Interviewer: What is the target, and what does the binder start from?

Designer: The target is bL9, a protein of the bacterial large ribosomal subunit. The binder is a nanobody, a single antibody domain that usually grips through three loops, CDR1 to CDR3. Residue numbers simply count along each chain as shown.

Target sequence: MEVILLEDFEGLGASGEIVRVKPGYARNYLFPRGIALRSSKKNRAVAEERKRNKELKSKRLNKANESLANKINKIELTFEAQVGDEEKMFGAITSKDIHSALEEKGIALDKNSILLDESIKALGIYHIPIKLDSELKAELKIYVIKT
Starting nanobody: QVQLVESGGGLVQAGGSLRLSCAASGRTSSIYAIGWFRQAPGKEREIVGAINWDDGSTYYADSVRGRVTISRDYAQNTVYLQMNSLKPEDTAVYYCAAMRRGINRKPANEKLYAYWGQGTQVTVSS

Predicted complex (target, then binder):
């Protein structure tokens, strides 16, 4: 029996998908709970419209994220650091610092997008992953130089 | 806005000790570092030392190294400057100042400090 999902359902599929299930499962579980509709000509037309709209939203989001990734891949941040006693940096560079520097460049990110395992405590060149989507990361190049 | 108020200045004998306090209020989450500066009569203002707001790392000027300690009380948003073995040359108005977060982070560059206290006088007699 073909049914149209009205919501994401683990093990069956995503909202708007047409999936094949046992008739008893559809009648006794999916339809009463509003999880799916019977696959009819009318309901398929609704599902196709919903699928088309979902695909259009996904394409717009992917395009925006790809554009943002391209911007981030071209950005180079330079932090000037004071080296104190025993060659220790005065203050580490944290994700908060990177976030602020990106905002000054016109790049607005969610704070969790910056994948920095440990704060930067030494001079050098760093490549920091920026998560834009579950499957899309950009790479931010950071120079930390002595003043 | 960040407001800074120094306290603890006064007259002290050479060889003595003094602890200055800098109480910070306002938008203290924007602070990257607190620096202590001093200005003796007829001289340019100079760095004494600084403390990073987040990790407590410190920087000290060579002229005071080994004689001062900067610390922070996180609960009270207060930074301390402990000065020991004071000399008449340490006589000055002492200022605390706050540096905002940014890519320029040199603790001795007073142009990077956006907020300044009014200062407290320290006088060391011979």
């Amino acid at each position: 029996m073909e049914v149209i999902l009205l919501e994401d359902f683990e093990g069956l599929g995503a909202s708007g998908e047409i999936v094949r299930v046992k008739p008893g499962y559809a009648r006794n579980y999916l339809f009463p709970r509003g999880i799916a509709l019977r696959s009819s000509k009318k309901n398929r037309a609704v599902a196709e419209e919903r699928k088309r709209n979902k695909e259009l939203k996904s394409k717009r989001l992917n395009k925006a994220n790809e554009s943002l990734a391209n911007k981030i891949n071209k950005i180079e941040l330079t932090f000037e650091a004071q080296v104190g006693d025993e060659e220790k940096m005065f203050g580490a560079i944290t994700s908060k610092d990177i976030h602020s520097a990106l905002e000054e460049k016109g790049i607005a990110l969610d704070k969790n997008s910056i994948l920095l395992d440990e704060s930067i405590k030494a001079l050098g060149i760093y490549h920091i992953p920026i998560k834009l989507d579950s499957e899309l990361k950009a790479e931010l190049k950071i120079y930390v130089i002595k003043t | 806005q960040v407001q800074l108020v120094e306290s603890g200045g006064g007259l002290v004998q050479a060889g003595g000790s003094l602890r200055l306090s800098c109480a910070a209020s306002g938008r203290t989450s924007s602070i990257y570092a607190i620096g202590w500066f001093r200005q003796a009569p007829g001289k340019e203002r100079e760095i004494v030392g600084a403390i990073n707001w987040d990790d407590g790392s410190t920087y000290y000027a060579d002229s005071v190294r080994g004689r001062v300690t900067i610390s922070r009380d996180y609960a009270q948003n207060t930074v301390y400057l402990q000065m020991n073995s004071l000399k008449p040359e340490d006589t000055a108005v002492y200022y605390c100042a706050a540096m905002r977060r940014g890519i320029n982070r040199k603790p001795a560059n007073e142009k990077l400090y956006a907020y300044w206290g009014q200062g407290t006088q320290v006088t060391v007699s011979s």

Interviewer: How does the starting design sit?

Designer: Everything here is computed, not measured: the structures are models, and each verdict on binding is a prediction drawn from how a modelled interface scores. In the model, target Phe90, on a loop, is the hub. Binder Ala33, Ala50, Asn52, Tyr59 and Pro107 all rest against it, and Tyr32 hydrogen-bonds to its backbone. From CDR2, Ser57 and Asp55 reach the backbones of target Gly91 and Ala92. CDR3 runs beside a target strand, where Ile103 pairs backbone to backbone with Glu80 and covers Phe79. Arg101 and Arg105 form salt bridges with Asp97 on a target helix, although Arg101 also sits near the like-charged Lys96. At the edge, framework Arg65 pairs with target Asp85.

Interviewer: Start with Lys106, late in CDR3, which only grazes target Gln82 and Thr147. Does the p.Lys106Asn variant hold on to the target more tightly?

Designer: Seemingly not; its predicted grip stays similar. The shorter, uncharged Asn106 settles against Thr147, and the backbone of binder Ser29 picks up a hydrogen bond to target Lys96. Neither gain moves the prediction, perhaps because this position is peripheral. The starting design remains the template.

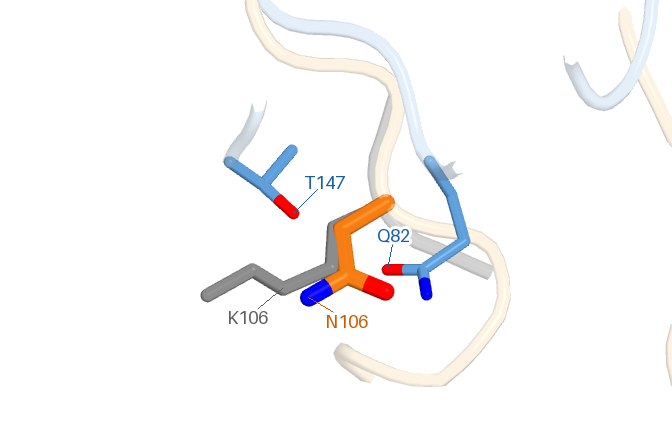
Close-up of p.Lys106Asn, with the old side chain in gray, the new one in orange and target Gln82 and Thr147 in blue. Here and below, any dashes link polar atoms that lie close in one sampled model; the text goes by what most predictions agree on, which may be fewer bonds.

Interviewer: The same position can also take a negative charge. Does p.Lys106Asp reduce the binder's affinity for the target?

Designer: No, predicted affinity seems steady. Asp106 also rests on Thr147, while Ile103 gains contact with target Ala101 and Arg105 with Ile93. Positive, neutral and negative side chains all come out about equal here, which suggests that charge at 106 matters little. The template is unchanged.

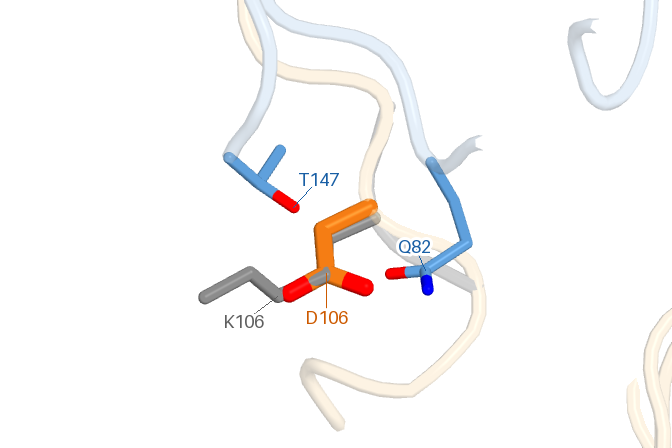
Close-up of p.Lys106Asp beside target Gln82 and Thr147.

Interviewer: Thr58 is in CDR2, at the margin of Phe90. Would p.Thr58Ser, which trims away a methyl group, disrupt binding to the target?

Designer: No, binding looks undisturbed in the prediction. Thr58 makes only slight contact with Phe90, and so does Ser58. In the new model, binder Arg105 also pairs with target Glu80 through its backbone and lies against it, yet the outcome holds level. A side chain that contributes little probably has little to lose. The change is not carried forward.

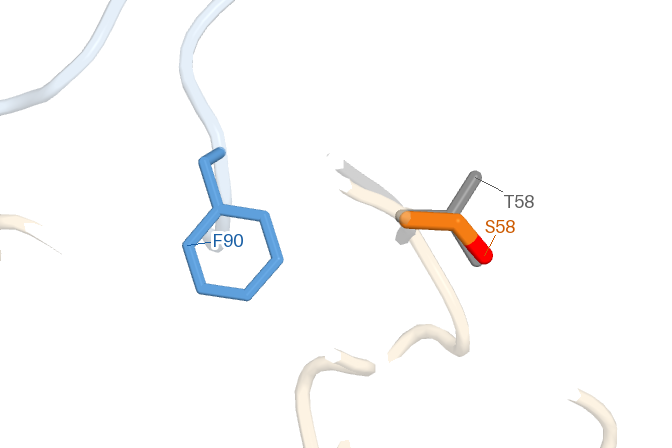
Close-up of p.Thr58Ser beside target Phe90.

Interviewer: Next to it, Tyr59 lies against target Gln82 and Phe90. What's the binding outcome of p.Tyr59Trp, a larger aromatic?

Designer: No meaningful shift is predicted. Trp59 touches the same two residues that Tyr59 does. Both side chains are broad and aromatic, so either can plausibly cover Phe90, and the extra bulk earns nothing visible. Tyr59 stays in the template.

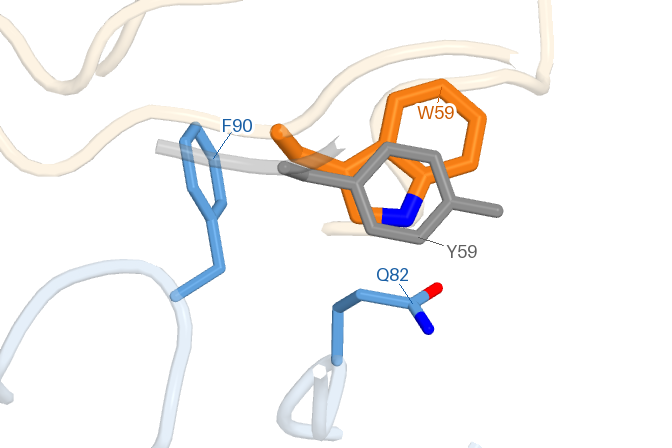
Close-up of p.Tyr59Trp beside target Gln82 and Phe90.

Interviewer: Ile51 is also in CDR2 and just brushes Phe90. Pick the right word for the p.Ile51Pro variant's binding: stronger or weaker?

Designer: Weaker, by the prediction. The model can't place Pro51 reliably against the target, so there are no new contacts to read. As Ile51 itself touches so little, lost contact is a poor explanation. Proline's rigid ring restricts the backbone, and that may disturb the loop that holds Ala50 and Asn52 against Phe90. The template keeps Ile51.

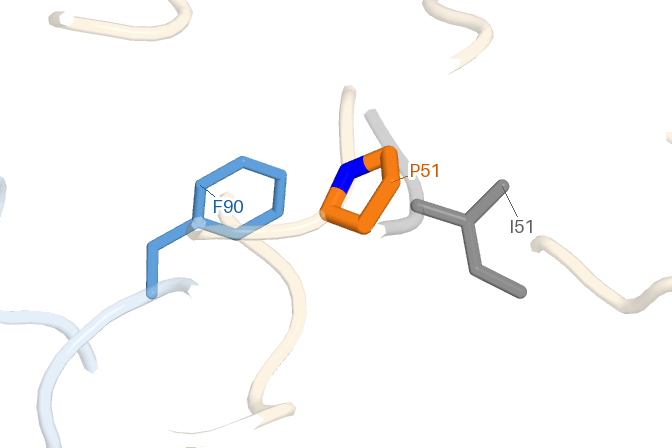
Close-up of p.Ile51Pro, laid onto the earlier design's pose, beside target Phe90.

Interviewer: Ser57 uses its side chain to hydrogen-bond to the backbone of target Gly91. Does the p.Ser57Gly variant, with no side chain there, hold on to the target more tightly?

Designer: Seemingly not; its predicted grip stays similar. That hydrogen bond disappears, and Gly57 only skims Phe90. Elsewhere, the backbone of Arg105 pairs with Glu80, which might offset the loss, though the contacts can't settle that. The bond from Ser57 looks useful but not essential. Ser57 stays.

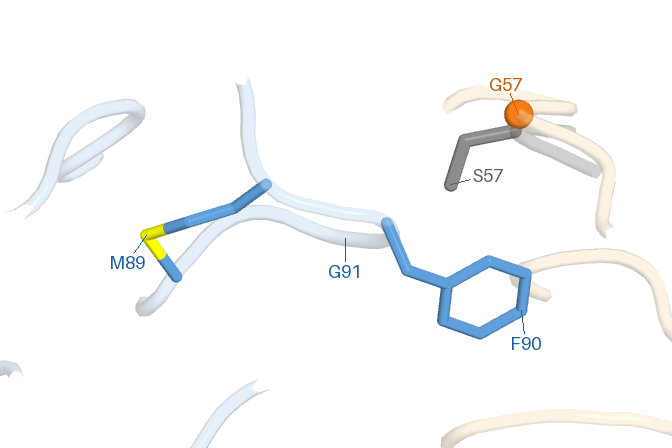
Close-up of p.Ser57Gly beside target Met89, Phe90 and Gly91.

Interviewer: Arg101 in CDR3 has mixed surroundings: a salt bridge to Asp97, but also Lys96 close by. Does p.Arg101Lys, which keeps the positive charge, reduce the binder's affinity for the target?

Designer: Yes, predicted affinity seems to decrease. Lys101 has no reliable placement in the model, so the salt bridge to Asp97 can no longer be counted on. A plausible reading is that lysine still brings a positive charge near Lys96 without securing the partner that made arginine worthwhile. The template keeps Arg101.

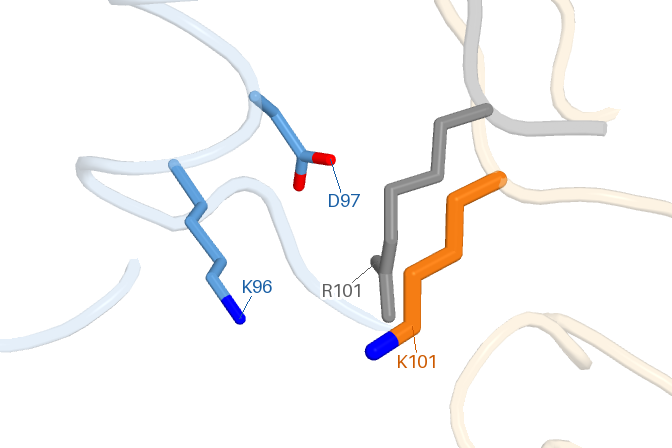
Close-up of p.Arg101Lys beside target Lys96 and Asp97.

Interviewer: Ile103 sits over Phe79 on the target strand. Would p.Ile103Leu, a swap between two greasy side chains of equal size, disrupt binding to the target?

Designer: No, it enhances binding in the prediction. Leu103 keeps the backbone pairing with Glu80 and the contact with Phe79, and adds Thr78. Nearby, Arg105 now pairs with Glu80 through its backbone and rests against Asp97. Leucine's different branching probably lets it cover more of the strand. This change is carried forward, so the template now has Leu103.

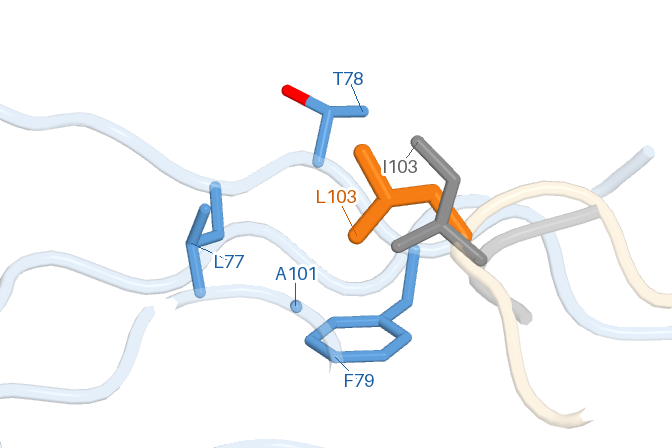
Close-up of p.Ile103Leu beside target Leu77, Thr78, Phe79 and Ala101.

Interviewer: In that template, Arg105 touches Phe79 and Asp97, pairs with Glu80 through its backbone and forms a salt bridge with Asp97. What's the binding outcome of p.Arg105Asn?

Designer: A reduction, by the prediction. Asn105 keeps the backbone pairing and gains contact with Ala81, but the salt bridge and the contact with Phe79 are gone. Tyr32 shifts to hydrogen-bond to the backbone of Ala92 and touch Asp97, and Asp55 meets Gly91, without making up the difference. Asparagine is short and uncharged, so it can't replace arginine's charge pairing with Asp97. Arg105 stays.

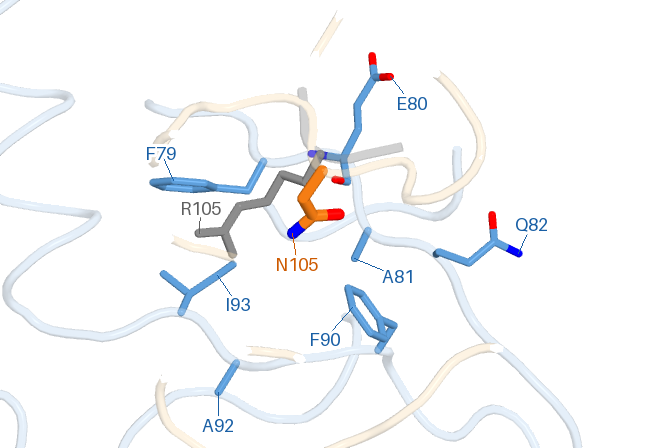
Close-up of p.Arg105Asn beside target Phe79, Glu80, Ala81, Gln82, Phe90, Ala92 and Ile93.

Interviewer: Pro107, near the end of CDR3, rests on Gln82 and Phe90. Pick the right word for the p.Pro107Val variant's binding: stronger or weaker?

Designer: Stronger, and by a large predicted margin. Val107 still covers Gln82 and Phe90, and its backbone now hydrogen-bonds to Gln82. Proline has no backbone N–H to give, whereas valine has one and stays greasy, which likely suits this spot. Neighbouring Lys106 also comes to rest on Thr147. The template now carries Leu103 and Val107.

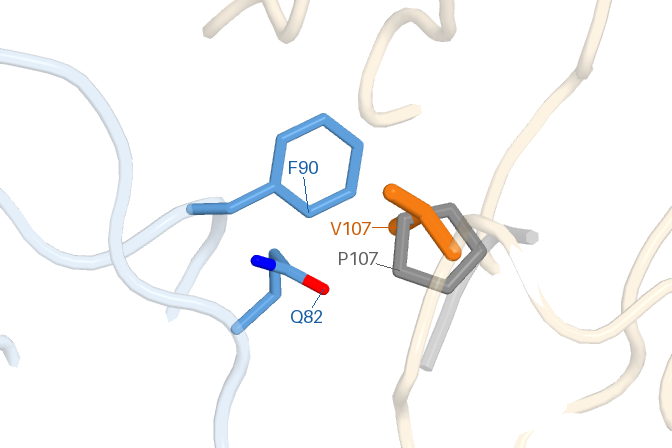
Close-up of p.Pro107Val beside target Gln82 and Phe90.

Interviewer: Ala50 is a small CDR2 residue lying directly against Phe90. Does the p.Ala50Arg variant hold on to the target more tightly?

Designer: Seemingly not; its predicted grip loosens severely. The model finds no dependable position for Arg50. The likely reason is size and charge: a long, positive side chain is hard to fit where a methyl group sits snugly against an aromatic ring. The template keeps Ala50.

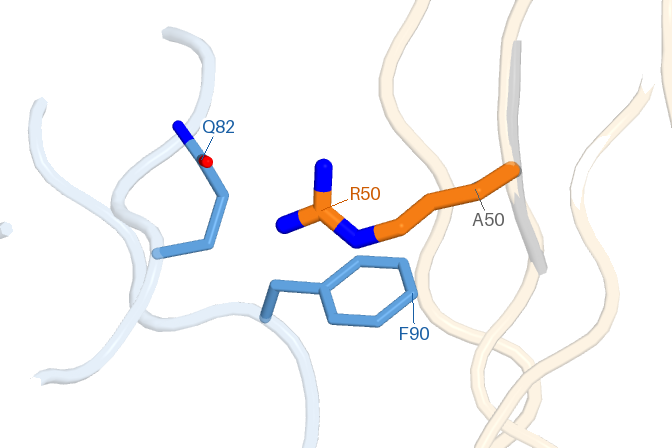
Close-up of p.Ala50Arg, laid onto the earlier design's pose, beside target Gln82 and Phe90.

Interviewer: Now two changes together, one at Ile51 beside Phe90 and one at Arg101 beside Lys96 and Asp97. Does p.Ile51Leu/Arg101Lys reduce the binder's affinity for the target?

Designer: Yes, predicted affinity seems to decrease, and steeply. Leu51 brushes Phe90 just as Ile51 does. Lys101 merely grazes Asp97, losing both the salt bridge and the contact with Lys96. The contacts point towards position 101, where lysine alone also scores worse in the starting design, but this pair can't divide the blame. Neither change is kept.

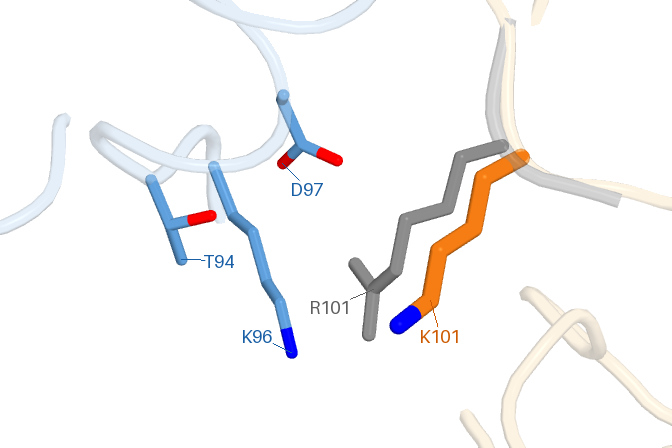
Close-up of the p.Arg101Lys change from this pair, beside target Thr94, Lys96 and Asp97.

Interviewer: Another pair: Tyr32 in CDR1 loses its hydroxyl, and Arg101 becomes a greasy residue. Would p.Tyr32Phe/Arg101Ile disrupt binding to the target?

Designer: No, it enhances binding in the prediction. Phe32 still lies on Phe90 but gives up the hydrogen bond to its backbone. Ile101 gives up the salt bridge with Asp97 and rests on Lys96 and Ser100 instead. Binder Asp54 now forms a salt bridge with Lys96, while Arg65 loses its bridge to Asp85. Removing a positive charge beside Lys96 may well help, but the two changes aren't separated, so neither gets the credit. Both join Leu103 and Val107 in the template.

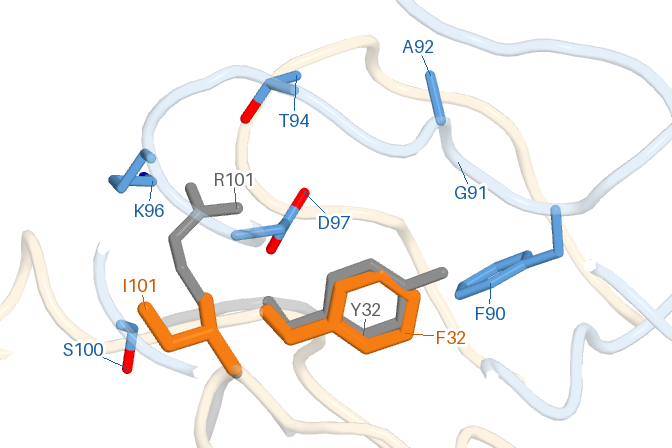
Close-up of p.Tyr32Phe/Arg101Ile beside target Phe90, Gly91, Ala92, Thr94, Lys96, Asp97 and Ser100.

Interviewer: Back to position 107. Threonine is close to valine in size but carries a hydroxyl. What's the binding outcome of p.Val107Thr?

Designer: A reduction, and a large one in the prediction. Thr107 still touches Phe90, but the contact with Gln82 and the backbone hydrogen bond to it both vanish. Ile101 also trades Ser100 for Asp97. With size nearly matched, the added polarity is the likelier problem. Val107 stays.

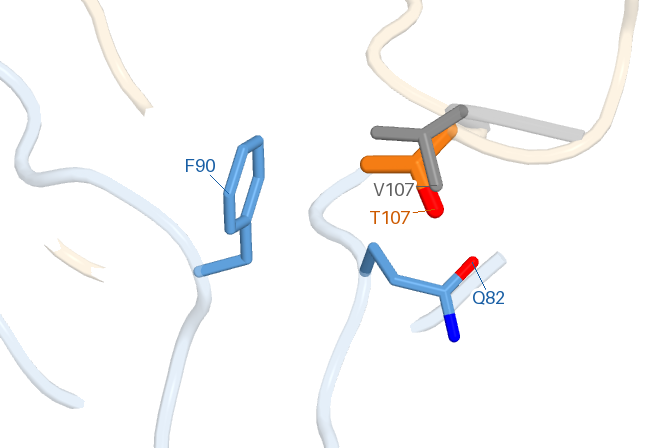
Close-up of p.Val107Thr beside target Gln82 and Phe90.

Interviewer: And p.Ile51Leu by itself, in this template? Pick the right word for that variant's binding: stronger or weaker?

Designer: Neither; the prediction is about equal. Leu51 and Ile51 both make only marginal contact with Phe90, and they are alike in size and greasiness. That makes Leu51 a less likely culprit in the earlier pair with Lys101, though the template there was different. Ile51 stays.

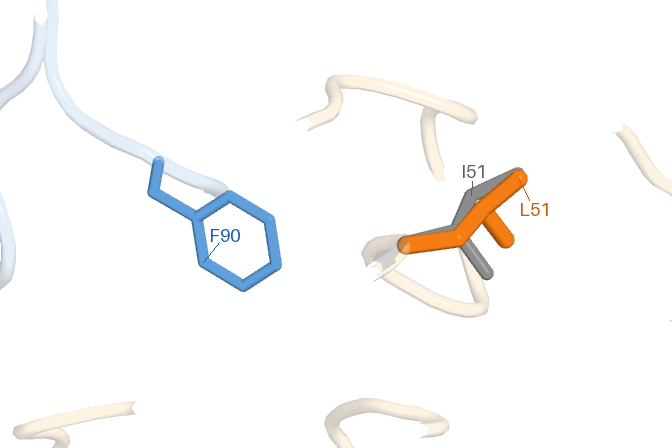
Close-up of p.Ile51Leu beside target Phe90.

Interviewer: One more pair. Ser29 in CDR1 hydrogen-bonds to Lys96 through its backbone, and Val107 does the same to Gln82. Does the p.Ser29Gly/Val107Ser variant hold on to the target more tightly?

Designer: Seemingly not; its predicted grip loosens greatly. Neither new residue can be placed with confidence, so both hydrogen bonds are in doubt. Serine is smaller and more polar than valine, which fits the poor result for threonine, but the share due to Gly29 is unknown. The template stands.

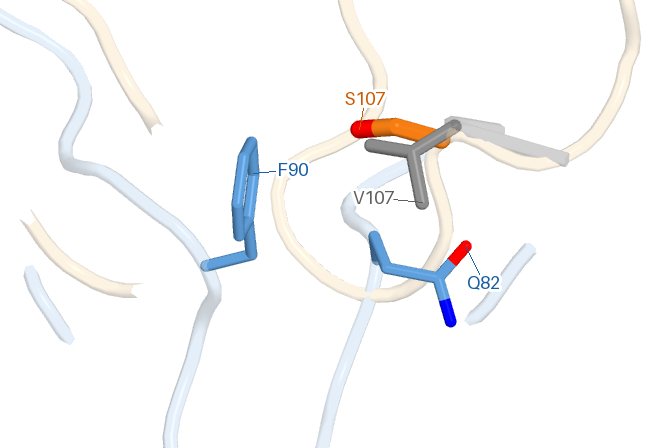
Close-up of the p.Val107Ser change from this pair, laid onto the earlier design's pose, beside target Gln82 and Phe90.

Interviewer: Which design is the overall best, then?

Designer: The template with Phe32, Ile101, Leu103 and Val107, which is predicted to bind far better than the starting design. Whether it truly binds is unknown.

Final nanobody: QVQLVESGGGLVQAGGSLRLSCAASGRTSSIFAIGWFRQAPGKEREIVGAINWDDGSTYYADSVRGRVTISRDYAQNTVYLQMNSLKPEDTAVYYCAAMRIGLNRKVANEKLYAYWGQGTQVTVSS

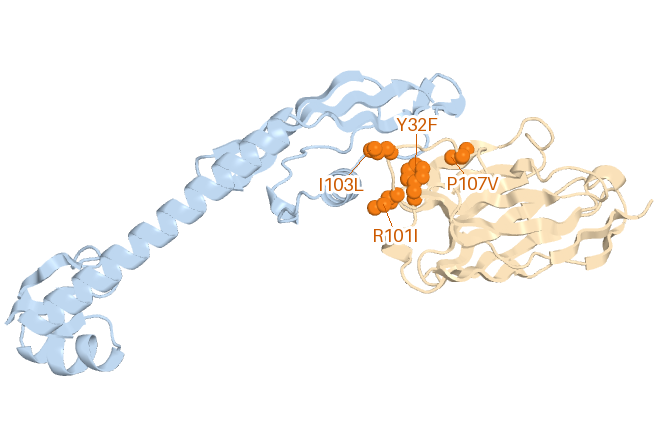
The whole final complex, with the target in pale blue, the binder in pale orange and the side chains that differ from the start as orange spheres.

Interviewer: What does this target want from a binder?

Designer: The predictions favor a greasy, close-fitting cover over Phe90. Position 107 matters most clearly: valine beats proline, threonine does far worse, and serine fails in a pair. Position 50 should stay small, since arginine there is predicted to be very costly. Position 59 wants a broad aromatic, tyrosine or tryptophan. Over Phe79, leucine is favored at 103. Position 105 should keep its arginine to pair with Asp97. At 101, near Lys96, lysine is best avoided; isoleucine looks promising, though it is tested only alongside Phe32. Position 51 accepts isoleucine or leucine but not proline. Positions 57, 58 and 106 tolerate the changes tried, so they offer freedom more than grip.